Designing a nanobody against Mth938-like domain-containing protein

The target is Mth938-like domain-containing protein.

Target sequence: MAVPKIDSYHFGMIVIDGRPYLRDVIIYPDRVEGKWWREEGHSVAPADVWEVLQSPPEVLVIGQGSAGRMEVPDETRQRLRQAGIEVIAEPTARACETYHRLCEKRRVVAALHLTC

Starting nanobody, numbered sequentially along the chain: QVQLQESGGGLVQPGGSLRLSCAASGRTSGSIIMGWFRQAPGKGREFVASIHVIYDVTDYTDSVKGRFTISRDNAKNTMYLQMNNLKPEDTATYYCARFGASGYPYSYESYDHWGQGTQVTVSS

Modelled complex:
Amino acid sequence: MAVPKIDSYHFGMIVIDGRPYLRDVIIYPDRVEGKWWREEGHSVAPADVWEVLQSPPEVLVIGQGSAGRMEVPDETRQRLRQAGIEVIAEPTARACETYHRLCEKRRVVAALHLTC
Amino acid sequence: QVQLQESGGGLVQPGGSLRLSCAASGRTSGSIIMGWFRQAPGKGREFVASIHVIYDVTDYTDSVKGRFTISRDNAKNTMYLQMNNLKPEDTATYYCARFGASGYPYSYESYDHWGQGTQVTVSS
């Protein structure tokens, strides 16, 4: 099964496999979760990546929003590291480029915040 | 300064239709997402629909999906909400709003400009 392909990213919208998403997404190797919600919208808690922690990829790419303002707290980074996951957190446009570079070579999950 | 003005509300029987309009005036920069929210008495403002004004891609709360259509006319700087098959639970004051750039487009706290509202009452 082919991994999901990001066709384009714009502020507030991402197109994946020809389908537009207006809400934050998590791209798994075999599916896209199109309604990624966090209680603290500008911060990623361990609960926000619970499924990632239960089925660890090699790499979790985190898109921190268009200006890179979404935080990934030390608690979350530590839990991901303890699960053996490499964390790459970048502004979302760059995170999309990183996903493109890695997604056919390694098992990658991308969790992407689409606005600021 | 941005001003938003809703119109088109009214009293309608269940199963009926209404079309709300949101006229925008004044200079605005930066915002590319507009939305409709509603507020029933004693409740908070609830997300209804949003639209990406460049690509016309839309989003809806589940309870209105298939019944409501958000759209816009760029030449008139006007956004619309076509509401079909109206139900008593759709009764609320409807607001149009401009997204402020941070947060979720479906969260009322992320919107920085609001209209005055228009009343929709669905009564049998």

All structures and changes in binding described here come from computer prediction, and none is measured in the lab.

Problem: The first step is D59V, in the binder's CDR2. What happens when valine replaces aspartate?

Solution: D59V is predicted to be strongly deleterious. Asp59 rests against target Leu22 and Arg23 and forms a salt bridge with the arginine. Valine cannot pair with that charge, which may explain why the variant has no reliable bound pose. The starting design remains the current lead.

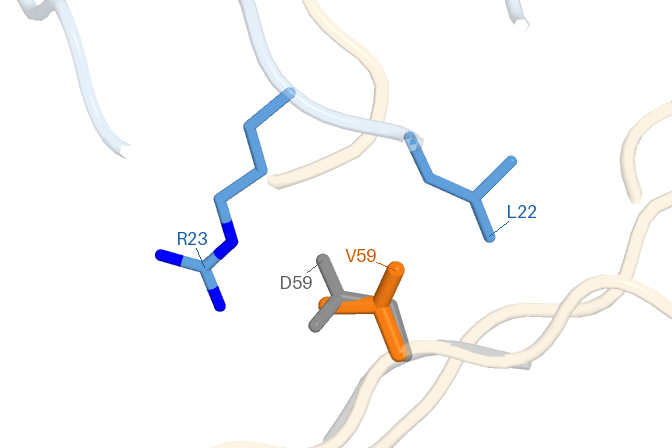
D59V overlaid on the earlier pose, with the old side chain gray, the new one orange and target Leu22 and Arg23 blue. These views use one predicted model apiece and draw its polar contacts as dashes; some don't hold up in repeat predictions, and the text doesn't count them.

Problem: Y55L trades an aromatic CDR2 side chain for an aliphatic one. How does it fare?

Solution: The mutation is predicted to be highly deleterious and is dropped. Tyr55 lies against target His10 and Met13, whereas the leucine variant cannot be placed with confidence. This patch probably prefers a broad, flat ring.

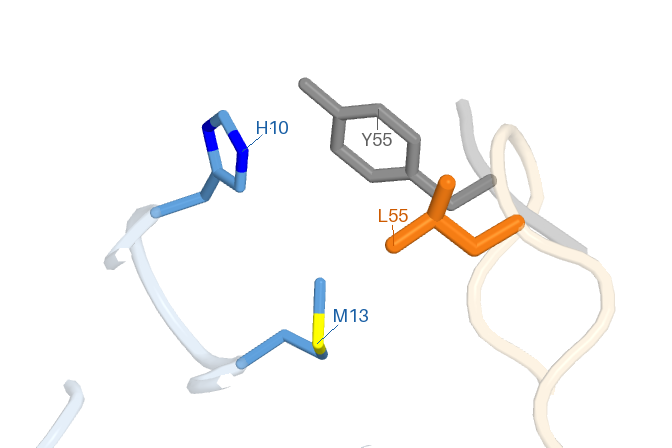
Y55L beside target His10 and Met13.

Problem: What follows when A101G removes a methyl group from the binder's CDR3?

Solution: A101G is predicted to be beneficial and joins the current lead. The backbone hydrogen bond to target Cys116 persists, and neighbouring binder Ser102 now touches that cysteine. Glycine may let the loop settle closer.

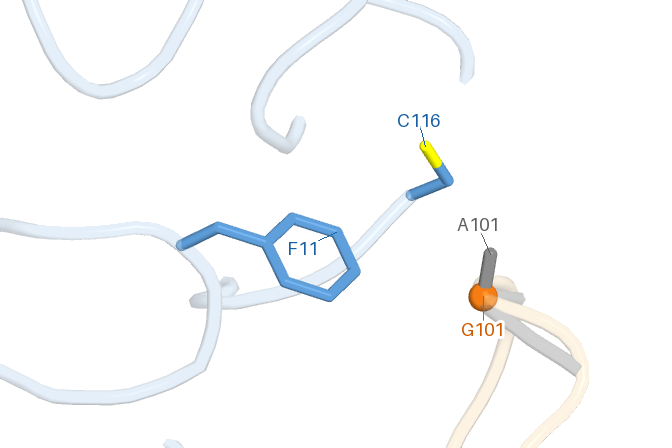
A101G with target Phe11 and Cys116.

Problem: F99K puts lysine in place of a CDR3 phenylalanine. What is the effect?

Solution: The predicted effect is severely deleterious, so Phe99 stays. Its ring sits against target Phe11 and Thr115, and no convincing complex emerges with lysine. A flexible, charged side chain likely suits this largely nonpolar spot poorly.

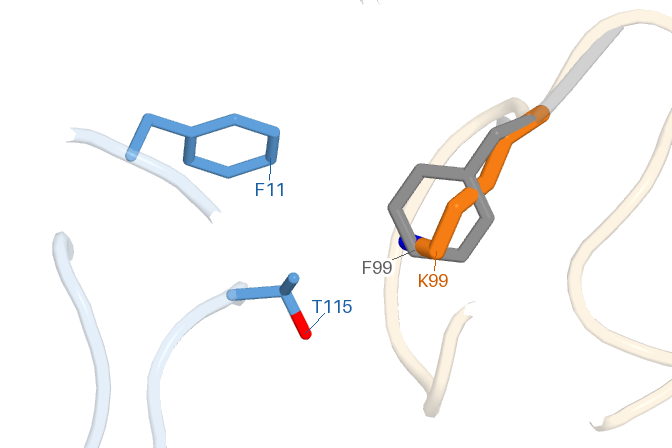
F99K superimposed on the earlier pose, near target Phe11 and Thr115.

Problem: How does the binder respond to F99Y and S102N together in CDR3?

Solution: The pair is predicted to be strongly deleterious and is discarded. In the current lead, Phe99 meets target Phe11 and Thr115, and Ser102 meets target Cys116; the variant has no dependable pose. Either the added hydroxyl or the larger asparagine could be responsible.

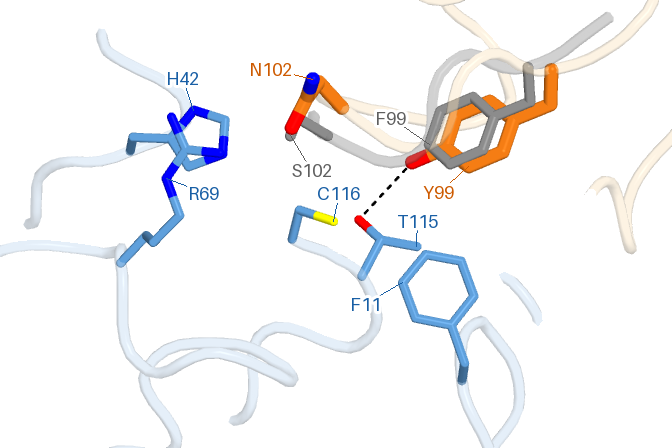
F99Y and S102N among target Phe11, His42, Arg69, Thr115 and Cys116.

Problem: This step combines I32P in CDR1 with S102D in CDR3. What do they do?

Solution: Together they are predicted to be beneficial, and both enter the current lead. Pro32 touches target Phe11, as isoleucine does before it. Binder position 102 exchanges its contact with target Cys116 for a salt bridge to Arg69. That charge pairing is a plausible contributor, though neither mutation is tested alone.

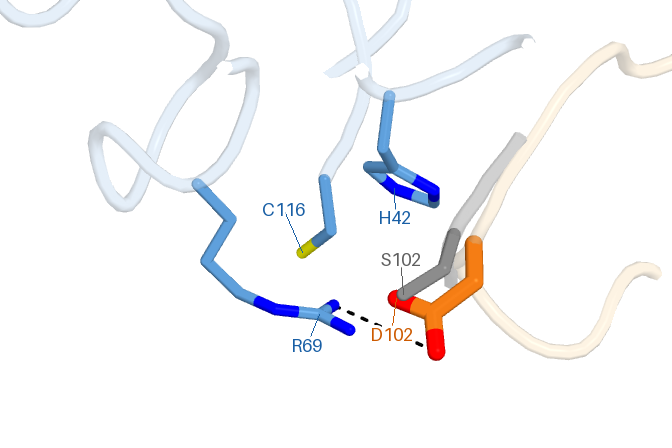
S102D with target His42, Arg69 and Cys116.

Problem: G100A adds a methyl group to CDR3. Does it matter?

Solution: G100A is predicted to be deleterious, and glycine is retained. Neither residue holds a steady contact with the target, so contacts do not explain the result. The loop may need glycine's backbone freedom.

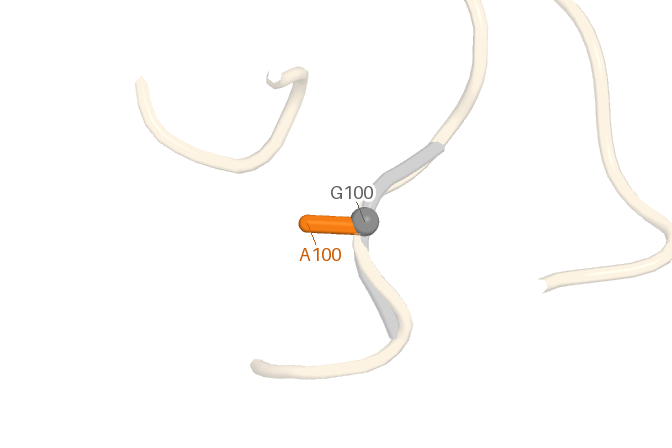
G100A, with no target residue near enough to draw.

Problem: What comes of replacing two CDR3 glycines through G101L and G103D?

Solution: This step is predicted to be highly deleterious, and neither mutation is kept. Leu101 reaches target Phe11 but loses glycine's backbone hydrogen bond to Cys116. Asp103 keeps the backbone bond to target Thr115, touches Gly41 and His42, and hydrogen-bonds to that histidine. Binder Asp102 also gains a backbone bond to Thr115. The lost Cys116 bond or the extra negative charge may outweigh these gains, but the two mutations cannot be separated here.

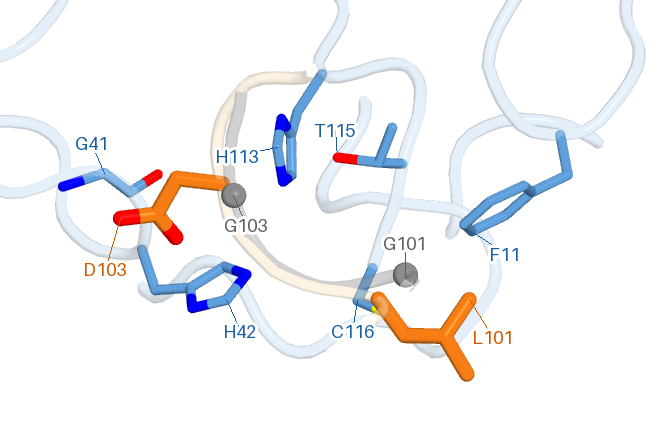
G101L and G103D amid target Phe11, Gly41, His42, His113, Thr115 and Cys116.

Problem: D56G removes an acidic side chain from CDR2. What is the result?

Solution: D56G is predicted to be roughly neutral, and the current lead is unchanged. Neither aspartate nor glycine engages the target consistently, which fits a position that contributes little to the interface.

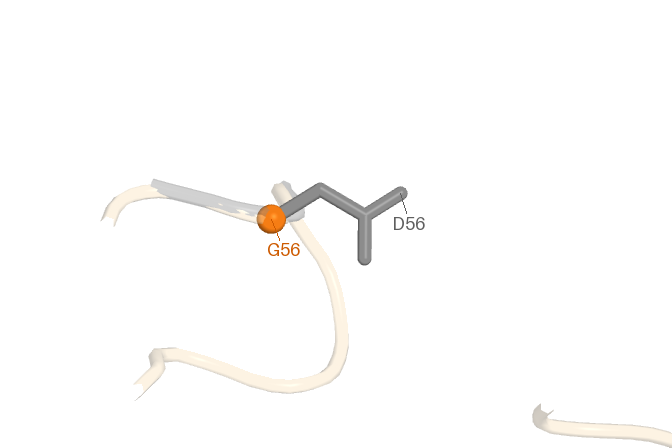
D56G, with no target residue close enough to show.

Problem: How do S50W in CDR2 and D102V in CDR3 fare as a pair?

Solution: They are predicted to be severely deleterious and are set aside. Binder Ser50 only grazes target Leu22, while Asp102 pairs with target Arg69; the variant cannot be positioned reliably. Tryptophan may crowd the interface and valine cannot form the salt bridge, so either could be the cause.

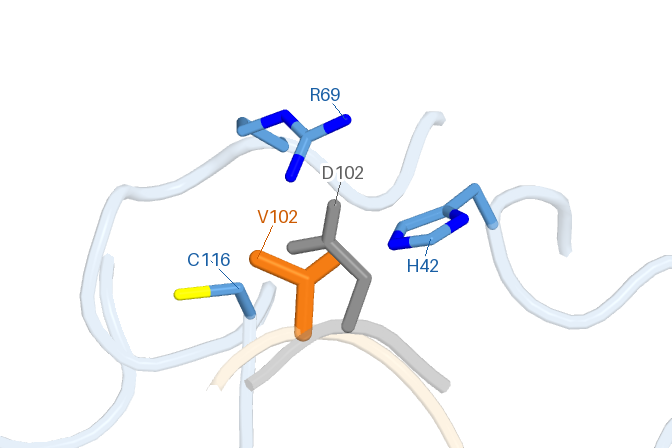
D102V laid onto the earlier pose, with target His42, Arg69 and Cys116.

Problem: Y106D swaps a CDR3 tyrosine for aspartate. Which way does the prediction move?

Solution: The swap is predicted to be deleterious and is not adopted. Tyr106 lies against target Arg23 and Trp37. Aspartate loses Trp37 but stays against Arg23 and forms a salt bridge with it, while binder Tyr60 gains a backbone hydrogen bond to the same arginine. Contacts alone do not explain the decline; another acid near Arg23, already paired with binder Asp59, may carry a cost.

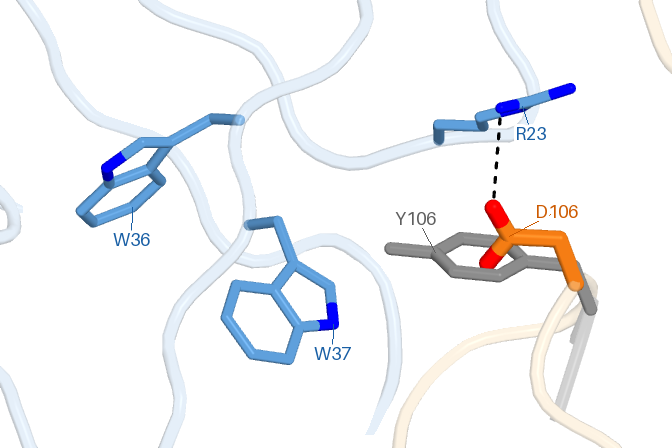
Y106D near target Arg23, Trp36 and Trp37.

Problem: What about threonine at the same position, Y106T?

Solution: Y106T is predicted to be strongly beneficial and becomes part of the current lead. Like aspartate, threonine touches target Arg23, gives up Trp37 and allows the backbone bond from framework Tyr60 to Arg23. The comparison suggests that a smaller side chain helps here, provided it is uncharged.

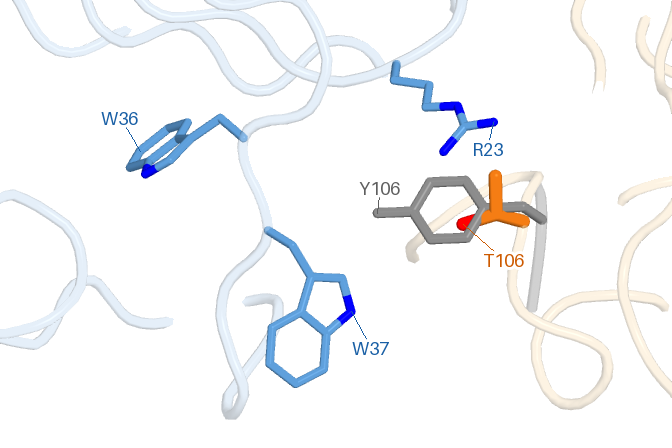
Y106T near target Arg23, Trp36 and Trp37.

Problem: Y104R brings arginine into CDR3. How does the design respond?

Solution: The mutation is predicted to be deleterious, so Tyr104 stays. Tyrosine spans target Trp37, Arg38 and Gly41 and hydrogen-bonds to the Arg38 backbone. Arginine keeps that bond but packs only against Trp37, although binder Gly103 gains a backbone bond to target Cys116. Reduced packing, or a positive charge beside Arg38, may account for the loss.

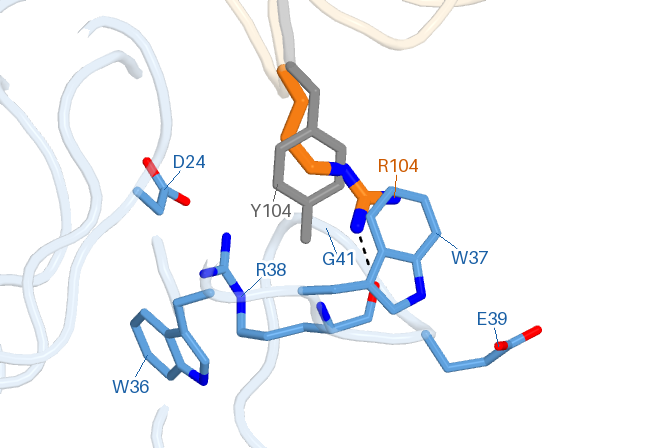
Y104R with target Asp24, Trp36, Trp37, Arg38, Glu39 and Gly41.

Problem: What happens when G103L places leucine in CDR3?

Solution: G103L is predicted to be beneficial and is carried forward. Leu103 preserves glycine's backbone hydrogen bond to target Thr115, adds one to the Cys116 backbone, and nestles against Gly41 and His42. It seems to fill available space without adding charge. Unlike the earlier variant with Asp103, this binder also retains Gly101.

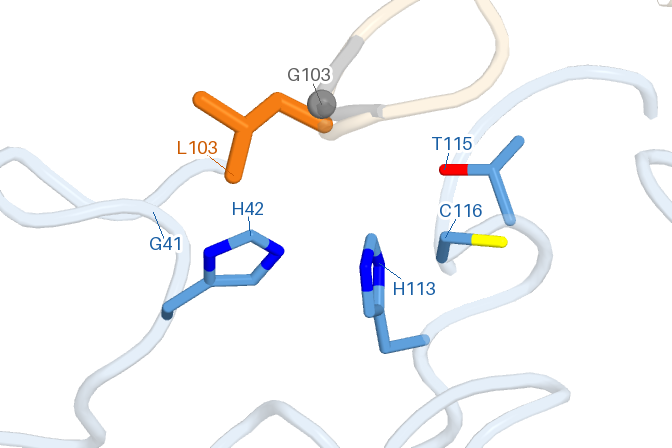
G103L among target Gly41, His42, His113, Thr115 and Cys116.

Problem: H52W enlarges a CDR2 residue while Y104S shrinks one in CDR3. What is the net effect?

Solution: The combination is predicted to be strongly deleterious, leaving the current lead in place. Trp52 keeps histidine's hydrogen bond to the target Phe11 backbone and its contact with Met13, and also reaches His10 and Leu22. Ser104 loses tyrosine's hold on target Trp37, Arg38 and Gly41. Binder Tyr55 also loses a hydrogen bond to target His10, and binder Pro105 its contact with Thr115. Removing the tyrosine ring is a likely cost, but tryptophan may also disturb its neighbours.

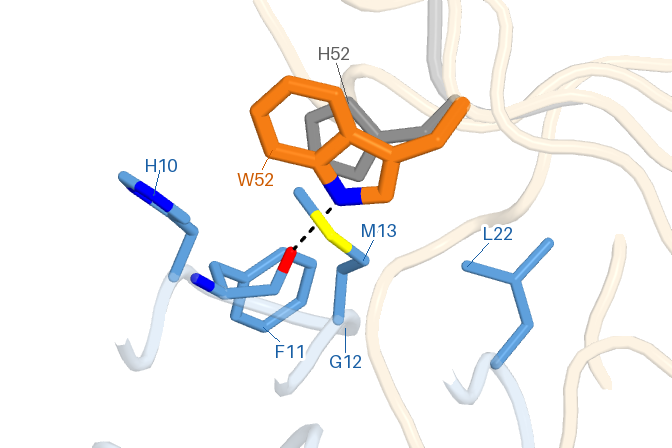
H52W beside target His10, Phe11, Gly12, Met13 and Leu22.

Problem: How does leucine compare with aspartate in the CDR2 mutation D59L?

Solution: D59L is predicted to be highly deleterious and is rejected. Asp59 contacts target Leu22 and bridges to Arg23, whereas leucine, like valine, yields no trustworthy pose. Similar results with nonpolar residues of different sizes suggest that the charge matters.

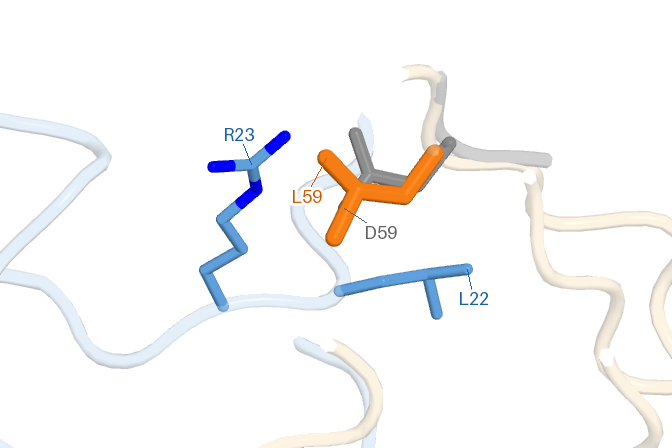
D59L overlaid on the earlier pose, with target Leu22 and Arg23.

The best design overall carries I32P, A101G, S102D, G103L and Y106T. Together these mutations are predicted to be strongly beneficial relative to the start, and the interface is modelled with confidence.

Final sequence: QVQLQESGGGLVQPGGSLRLSCAASGRTSGSPIMGWFRQAPGKGREFVASIHVIYDVTDYTDSVKGRFTISRDNAKNTMYLQMNNLKPEDTATYYCARFGGDLYPTSYESYDHWGQGTQVTVSS

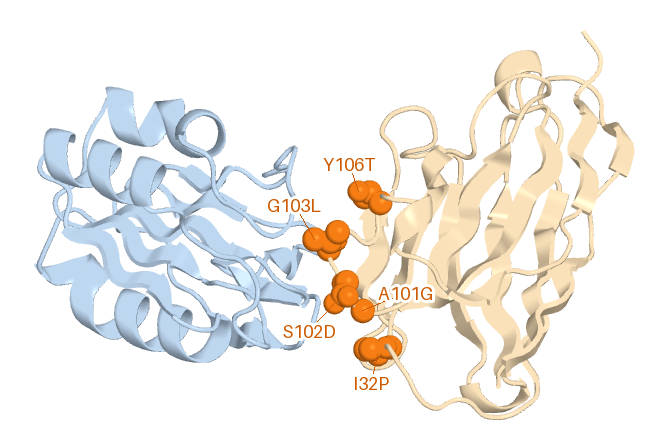
The final complex, with the target pale blue, the binder pale orange and the side chains that differ from the start as orange spheres.

Against this target, the predictions favor acidic binder residues facing its basic ones: Asp59 at Arg23 and Asp102 at Arg69, along with the untested framework Asp62 at Lys35. They favor rings and nonpolar groups over the target's His10, Phe11, Met13 and Leu22, supplied by binder Pro32, His52, Tyr55, Val57 and Phe99, and they favor Tyr104 across target Trp37, Arg38 and Gly41.

Elsewhere in CDR3, the preferred binder has glycines at 100 and 101, backbone hydrogen bonds to target Thr115 and Cys116, leucine at 103 against target Gly41 and His42, and a small, uncharged threonine at 106. The predictions argue against nonpolar replacements for binder Asp59, leucine at 55, positive charge at 99 or 104, alanine at 100, and aspartate at 106, even though it adds a salt bridge.